Biochemist: The target is a type II toxin-antitoxin system RelE/ParE family toxin from Pasteurellaceae: MRIFKTKAFNKFAQKNHILDSELLEAVVRAEQGLIDTDLGGAIIKQRIAREGQGRSGGFRSFIFYRINENSYFVAGISKNARNNISAQELAALKKLAKAYAALTPQQIELQIQNRLFIEVLPEGKHE

The starting nanobody, numbered sequentially, is: QVQLQESGGGLVQAGGSLRLSCAASGNDDGDDFMGWYRQAPGKEREFVAAIAESGITAYADSVKGRFTISRDNAKNTVYLQMNSLKPEDTAVYYCASGFFDYWGQGTQVTVSS

In silico complex, binder last:
Amino acid sequence: MRIFKTKAFNKFAQKNHILDSELLEAVVRAEQGLIDTDLGGAIIKQRIAREGQGRSGGFRSFIFYRINENSYFVAGISKNARNNISAQELAALKKLAKAYAALTPQQIELQIQNRLFIEVLPEGKHE
Amino acid sequence: QVQLQESGGGLVQAGGSLRLSCAASGNDDGDDFMGWYRQAPGKEREFVAAIAESGITAYADSVKGRFTISRDNAKNTVYLQMNSLKPEDTAVYYCASGFFDYWGQGTQVTVSS
């Protein structure tokens, strides 16, 4: 499975000092069947565990989860944000997740080249 | 804080076109998605269209093929081109950002028969 941050989520993560290792851990929990909120339509809401604080002390993220062997961190939620998403907001997310499912591998690579998708990788191990 | 300012609403005859704009300002990083929602009198607010920073788009079924969402990332501005307008499209149109945490004040679109 490849895991991406959108450019906007990457800025959120940097602003809030959220590490790629913490994002990877959230997806590893999901792969083990430990999903905090399953919203349907390949969308999950997952708490991001912070070093020394656990899941309850951290941020939350909406993730387009397991779309064609890819997962995408698409929006961050601060701990002070509202906990519920409206039916209309969820409908919008499901439409967007469907659009992500229609991306070809070539379109995904173009997004990476343009730094619109940033890959989440295990600690320091590439090329 | 993000502030959203809609513009471009007005009165138009059925079959006509309008182009809405939403300028975002502020120091927030924002989320990936900006979008348009609308609310007719006595109805719940409904999704119209959304666009990712990457240009990936999604539309409500009721507007697909008639409306086109686009964005200018350098200006942090989102546009909604509305063609083949119908009286059923009459509503206040709201821009949203920050994964629906930030909303504009709305712009009125009125489509007369």

Structural biologist: Every structure and binding outcome here comes from computation rather than measurement.

Biochemist: What do the binder substitutions A52→V and T57→M do in CDR2?

Structural biologist: Predicted binding is essentially unchanged, so the starting design remains the current lead. Position 52 goes from grazing target Y100 to resting against target L96, while 57 still only brushes target A99.

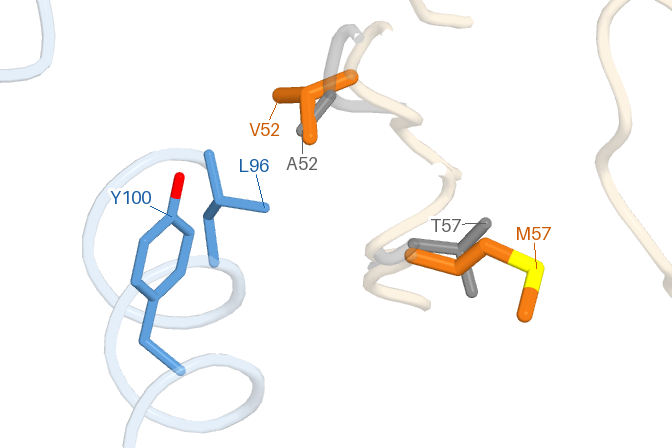
A52→V and T57→M with target L96 and Y100; close-ups show old side chains gray, new ones orange and target residues blue. These views use one predicted model apiece and draw its polar contacts as dashes; the text follows the consensus of the predictions, so the two can differ.

Biochemist: What about F33→S in CDR1 with I56→Y in CDR2?

Structural biologist: This variant is far less likely to bind, by the model, and has no reliable pose. F33 lay against the target's F64, V74 and L96, and I56 against its A99, Y100 and L103. Serine may leave a hydrophobic gap, or tyrosine may crowd its site.

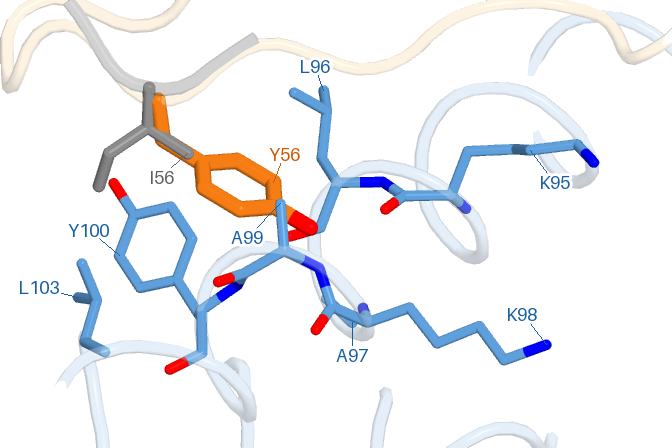
I56→Y, overlaid on the earlier pose, with target A99, Y100 and L103.

Biochemist: And F33→I with F99→D in CDR3?

Structural biologist: Predicted affinity decreases sharply. Isoleucine keeps target V74 and L96 but loses F64. F99 nestled against target F62, A75 and L93, whereas aspartate merely skims F62 and G76. A charge probably suits this nonpolar patch poorly, though either substitution could be responsible.

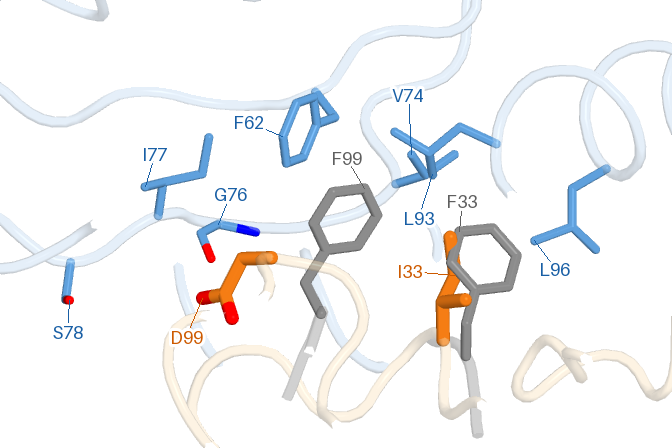
F33→I and F99→D with target F62, V74, L93 and L96.

Biochemist: How does D32→E in CDR1 fare with F100→L in CDR3?

Structural biologist: The pair is predicted to stabilize the complex and becomes the current lead. Aspartate touched only target A8; glutamate, one carbon longer, also reaches target T6 and hydrogen-bonds to the A8 backbone. L100 keeps target E89 and adds Q88. Both may contribute.

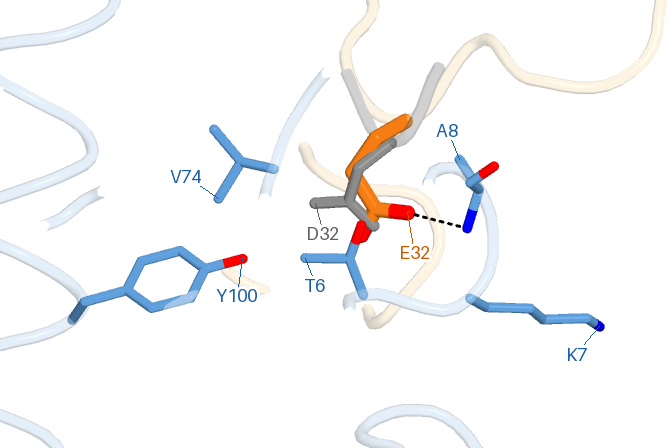
D32→E with target T6 and A8.

Biochemist: From there, what happens with E32→Y and T57→L?

Structural biologist: Predicted binding is much weaker. Tyrosine loses the hydrogen bond and barely reaches target A8, while neighboring F33 loses target F64, V74 and L93. Position 57 stays peripheral, so the ring at 32 seems the likelier cause.

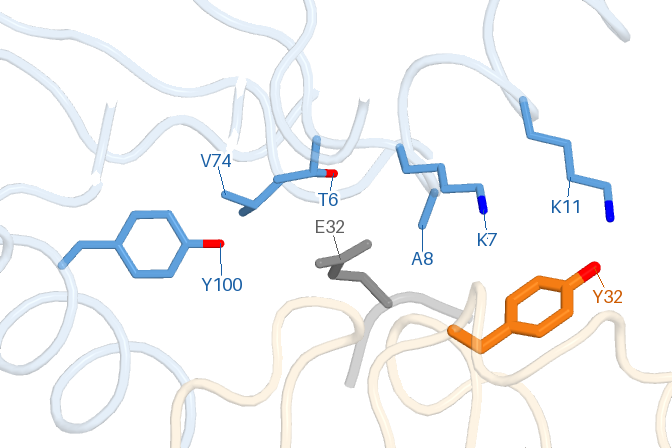
E32→Y with target T6, A8 and V74.

Biochemist: Suppose CDR1 takes G30→T and F33→Q.

Structural biologist: That is predicted to destabilize the complex severely. Of F33's target partners F64, V74, L93 and L96, glutamine retains only L96, and E32 lets go of target A8. Position 30 hardly engages either way, which suggests the missing aromatic ring matters more.

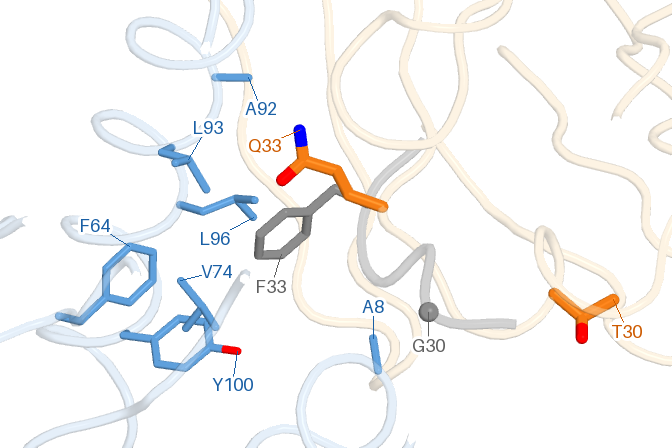
F33→Q and G30→T with target A8, F64, V74, L93 and L96.

Biochemist: What comes of D29→R in CDR1 and L100→Q?

Structural biologist: Predicted affinity holds about level, and the current lead stays. D29 grazed target K11 and K15; arginine finds no lasting partner. Q100 gives up target Q88 but hydrogen-bonds to target S86 and, through its backbone, E89, perhaps offsetting E32's lost bond to target A8.

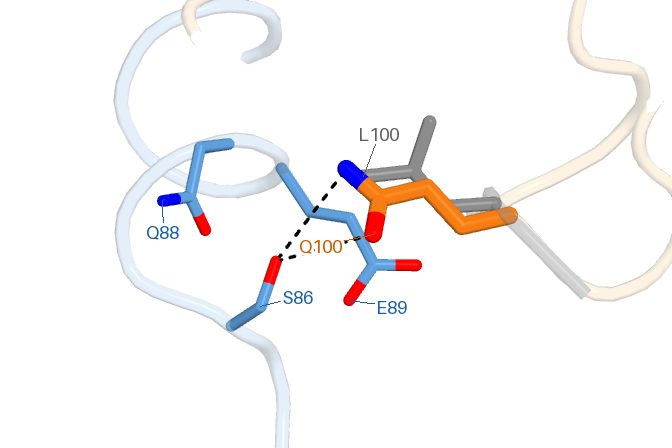
L100→Q with target S86, Q88 and E89.

Biochemist: And A58→Y in CDR2 with F99→N?

Structural biologist: The variant is predicted to bind far worse, with no dependable placement. A58 sat against target K95 and L96, where tyrosine may not fit. Asparagine also removes the ring that met target F62, A75 and E89. These effects can't be separated.

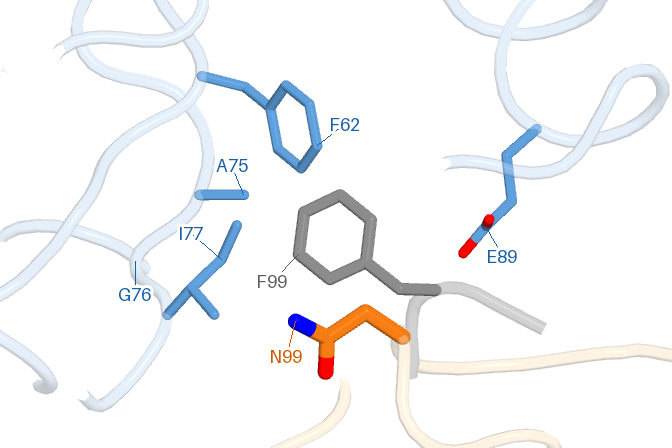
F99→N, overlaid on the earlier pose, with target F62, A75 and E89.

Biochemist: What if CDR1 carries D29→N and E32→R?

Structural biologist: Predicted affinity falls steeply. N29 makes no stable contact, arginine loses glutamate's hold on target T6 and A8, and F33 slips off target F64 and V74. Binder D31 gains salt bridges to target K7 and K11, but these apparently cannot compensate.

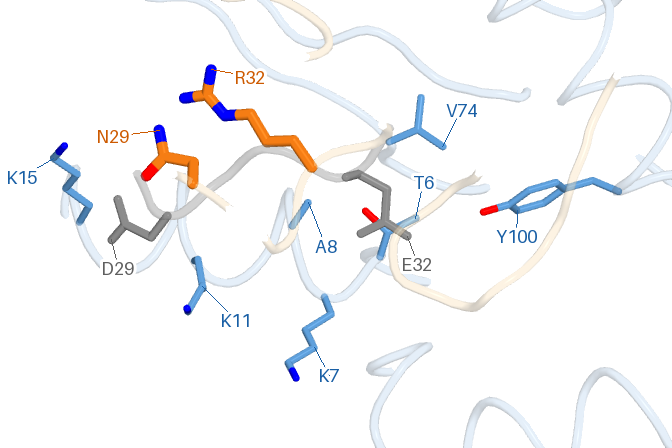
E32→R and D29→N with target T6, K7, A8 and K11.

Biochemist: How about A50→L and I56→F in CDR2, with D101→E in CDR3?

Structural biologist: By the model, binding is much less likely, and the pose is uncertain. A50 touched target L96, I56 fitted against target Y100, L103 and F117, and D101 paired with target R82. All three side chains grow, so crowding is plausible.

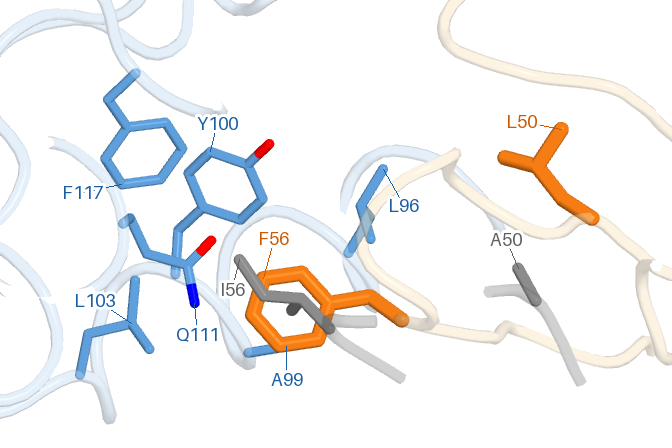
I56→F and A50→L with target L96, Y100, L103 and F117.

Biochemist: What do G98→I and F99→L do in CDR3?

Structural biologist: Predicted binding is stronger, making this the current lead. Glycine had no regular contact, whereas I98 lightly touches target E89, A92 and L96. L99 keeps target F62 and A75 and trades E89 for L93, so a nonpolar side chain seems sufficient without a ring. E32 also gains hydrogen bonds to the target backbone at K7 and V74.

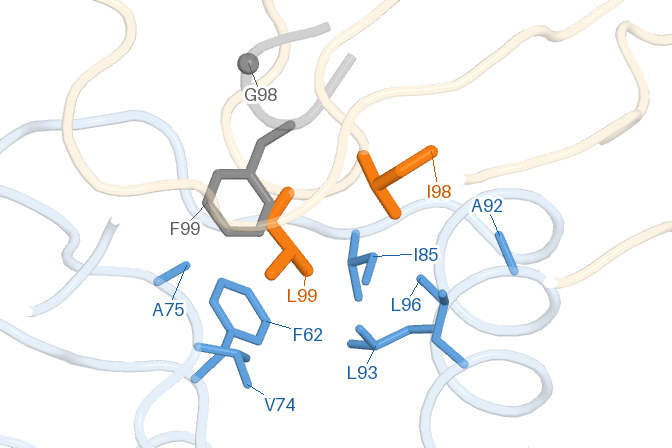
F99→L and G98→I with target F62, A75, A92, L93 and L96.

Biochemist: On that background, what about E32→Y, A58→W and L99→D?

Structural biologist: Together they are predicted to destabilize the complex greatly, leaving no trustworthy pose. They remove the glutamate bonded to target T6, K7, A8 and V74, add bulk beside target K95 and L96, and put a charge where leucine met target F62 and L93. Any could be to blame.

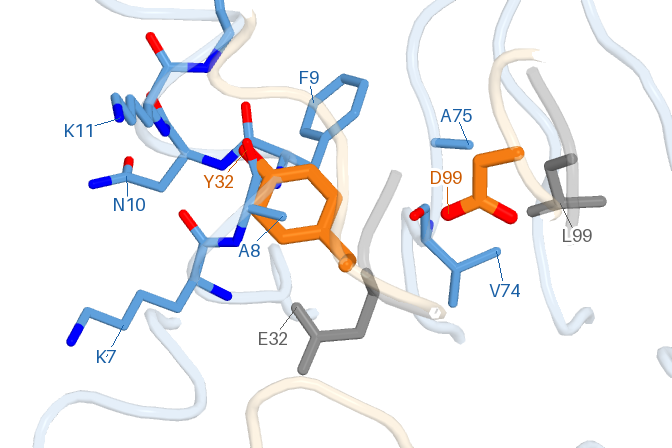
E32→Y and L99→D, overlaid on the earlier pose, with target K7, A8, V74 and A75.

Biochemist: And E53→R and S54→A in CDR2, with L100→F?

Structural biologist: The variant is predicted to bind about equally well, so the current lead stands. Position 53 exchanges a hydrogen bond to the target's A8 backbone for contact with its K7. A54 keeps target L116 and adds a backbone bond to Q111. Position 100 goes from skimming target G76 and I77 to lying against A75, while E32 loses target V74.

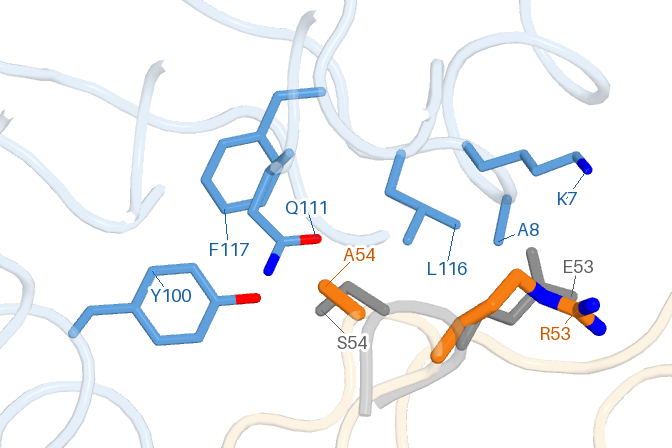
E53→R and S54→A with target K7, A8, Q111 and L116.

Biochemist: What follows from D31→I in CDR1, E53→K and D101→G?

Structural biologist: Predicted affinity increases, and this becomes the current lead. Position 31 remains marginal, and K53 touches target A8 without glutamate's hydrogen bond. Glycine sacrifices the salt bridge to target R82 but removes a negative charge near target E89, and L99's backbone now bonds to R82. Less repulsion may help, though the contacts don't fully explain the gain.

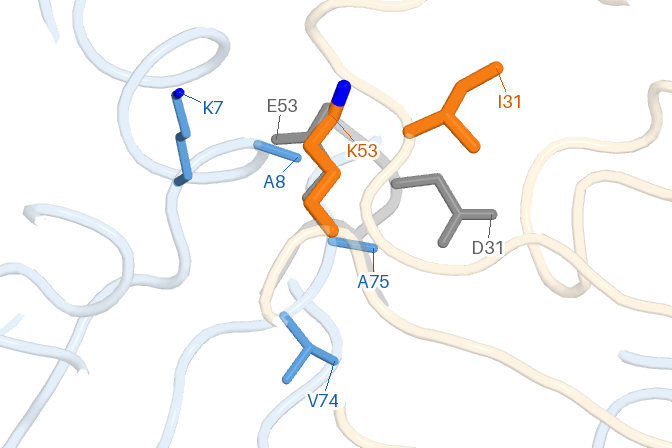
E53→K and D31→I with target K7, A8, V74 and A75.

Biochemist: How do G30→F and E32→H compare?

Structural biologist: Predicted binding is weaker, although F30 newly reaches target K11, F12 and K15. Histidine still touches target T6 and A8 but swaps glutamate's hydrogen bonds to them for one to target Y100. Those original bonds may matter more than the added surface.

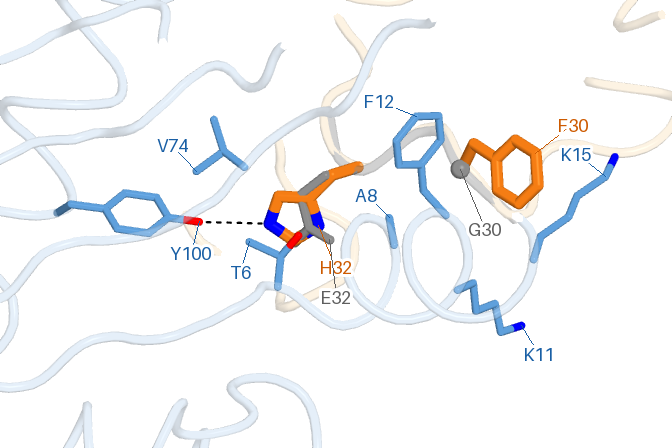
E32→H and G30→F with target T6, A8, K11, F12, K15 and Y100.

Biochemist: And E32→I with S54→R?

Structural biologist: This is predicted to bind much worse. Arginine touches target L116, as serine did. Isoleucine stays against target T6 and A8, but its side chain cannot hydrogen-bond, which again suggests that filling this space is not enough.

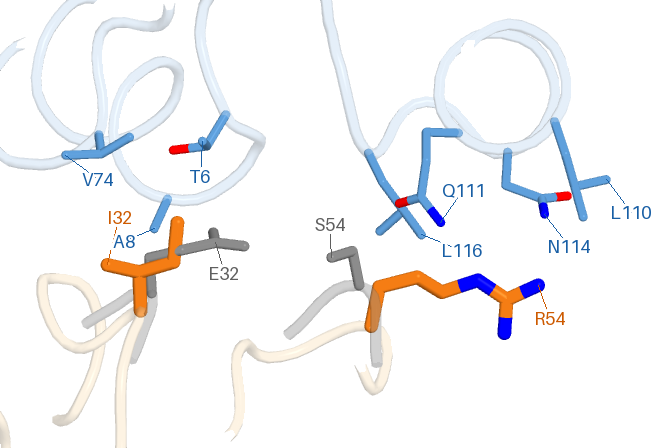
E32→I and S54→R with target T6, A8 and L116.

Biochemist: Which design comes out best overall?

Structural biologist: The current lead, carrying D31→I, D32→E, E53→K, G98→I, F99→L, F100→L and D101→G, has a confidently modelled interface and is predicted to bind far better than the start: QVQLQESGGGLVQAGGSLRLSCAASGNDDGIEFMGWYRQAPGKEREFVAAIAKSGITAYADSVKGRFTISRDNAKNTVYLQMNSLKPEDTAVYYCASILLGYWGQGTQVTVSS

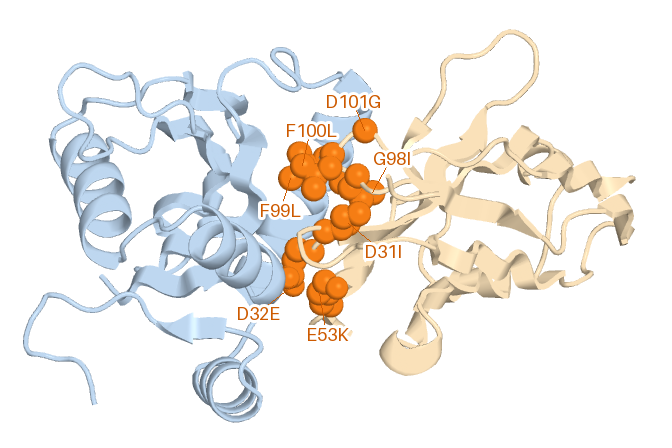
The final complex, with the target pale blue, the binder pale orange and side chains differing from the start as orange spheres.

Biochemist: What does this target want from a binder?

Structural biologist: The predictions favor hydrophobic coverage with well-placed hydrogen bonds, though no substitution appears alone. Binder F33 covers target F64, V74, L93, L96 and Y100, while nonpolar I98 meets target A92, and L99 meets target F62 and L93. Glutamate at binder position 32 bonds to target T6 and the A8 backbone.

Along the target's helix, small A50 and A58 sit against L96, and I56 against Y100 and L103. The binder's framework helps too: Y37 bonds to the target's Q88 backbone, F47 rests on its A92 and K95, and D61 pairs with that lysine. Binder positions 53 and 100 appear more tolerant.

The predictions argue against replacing the binder's F33 or E32, putting aspartate or asparagine at 99, or enlarging 50, 56 or 58.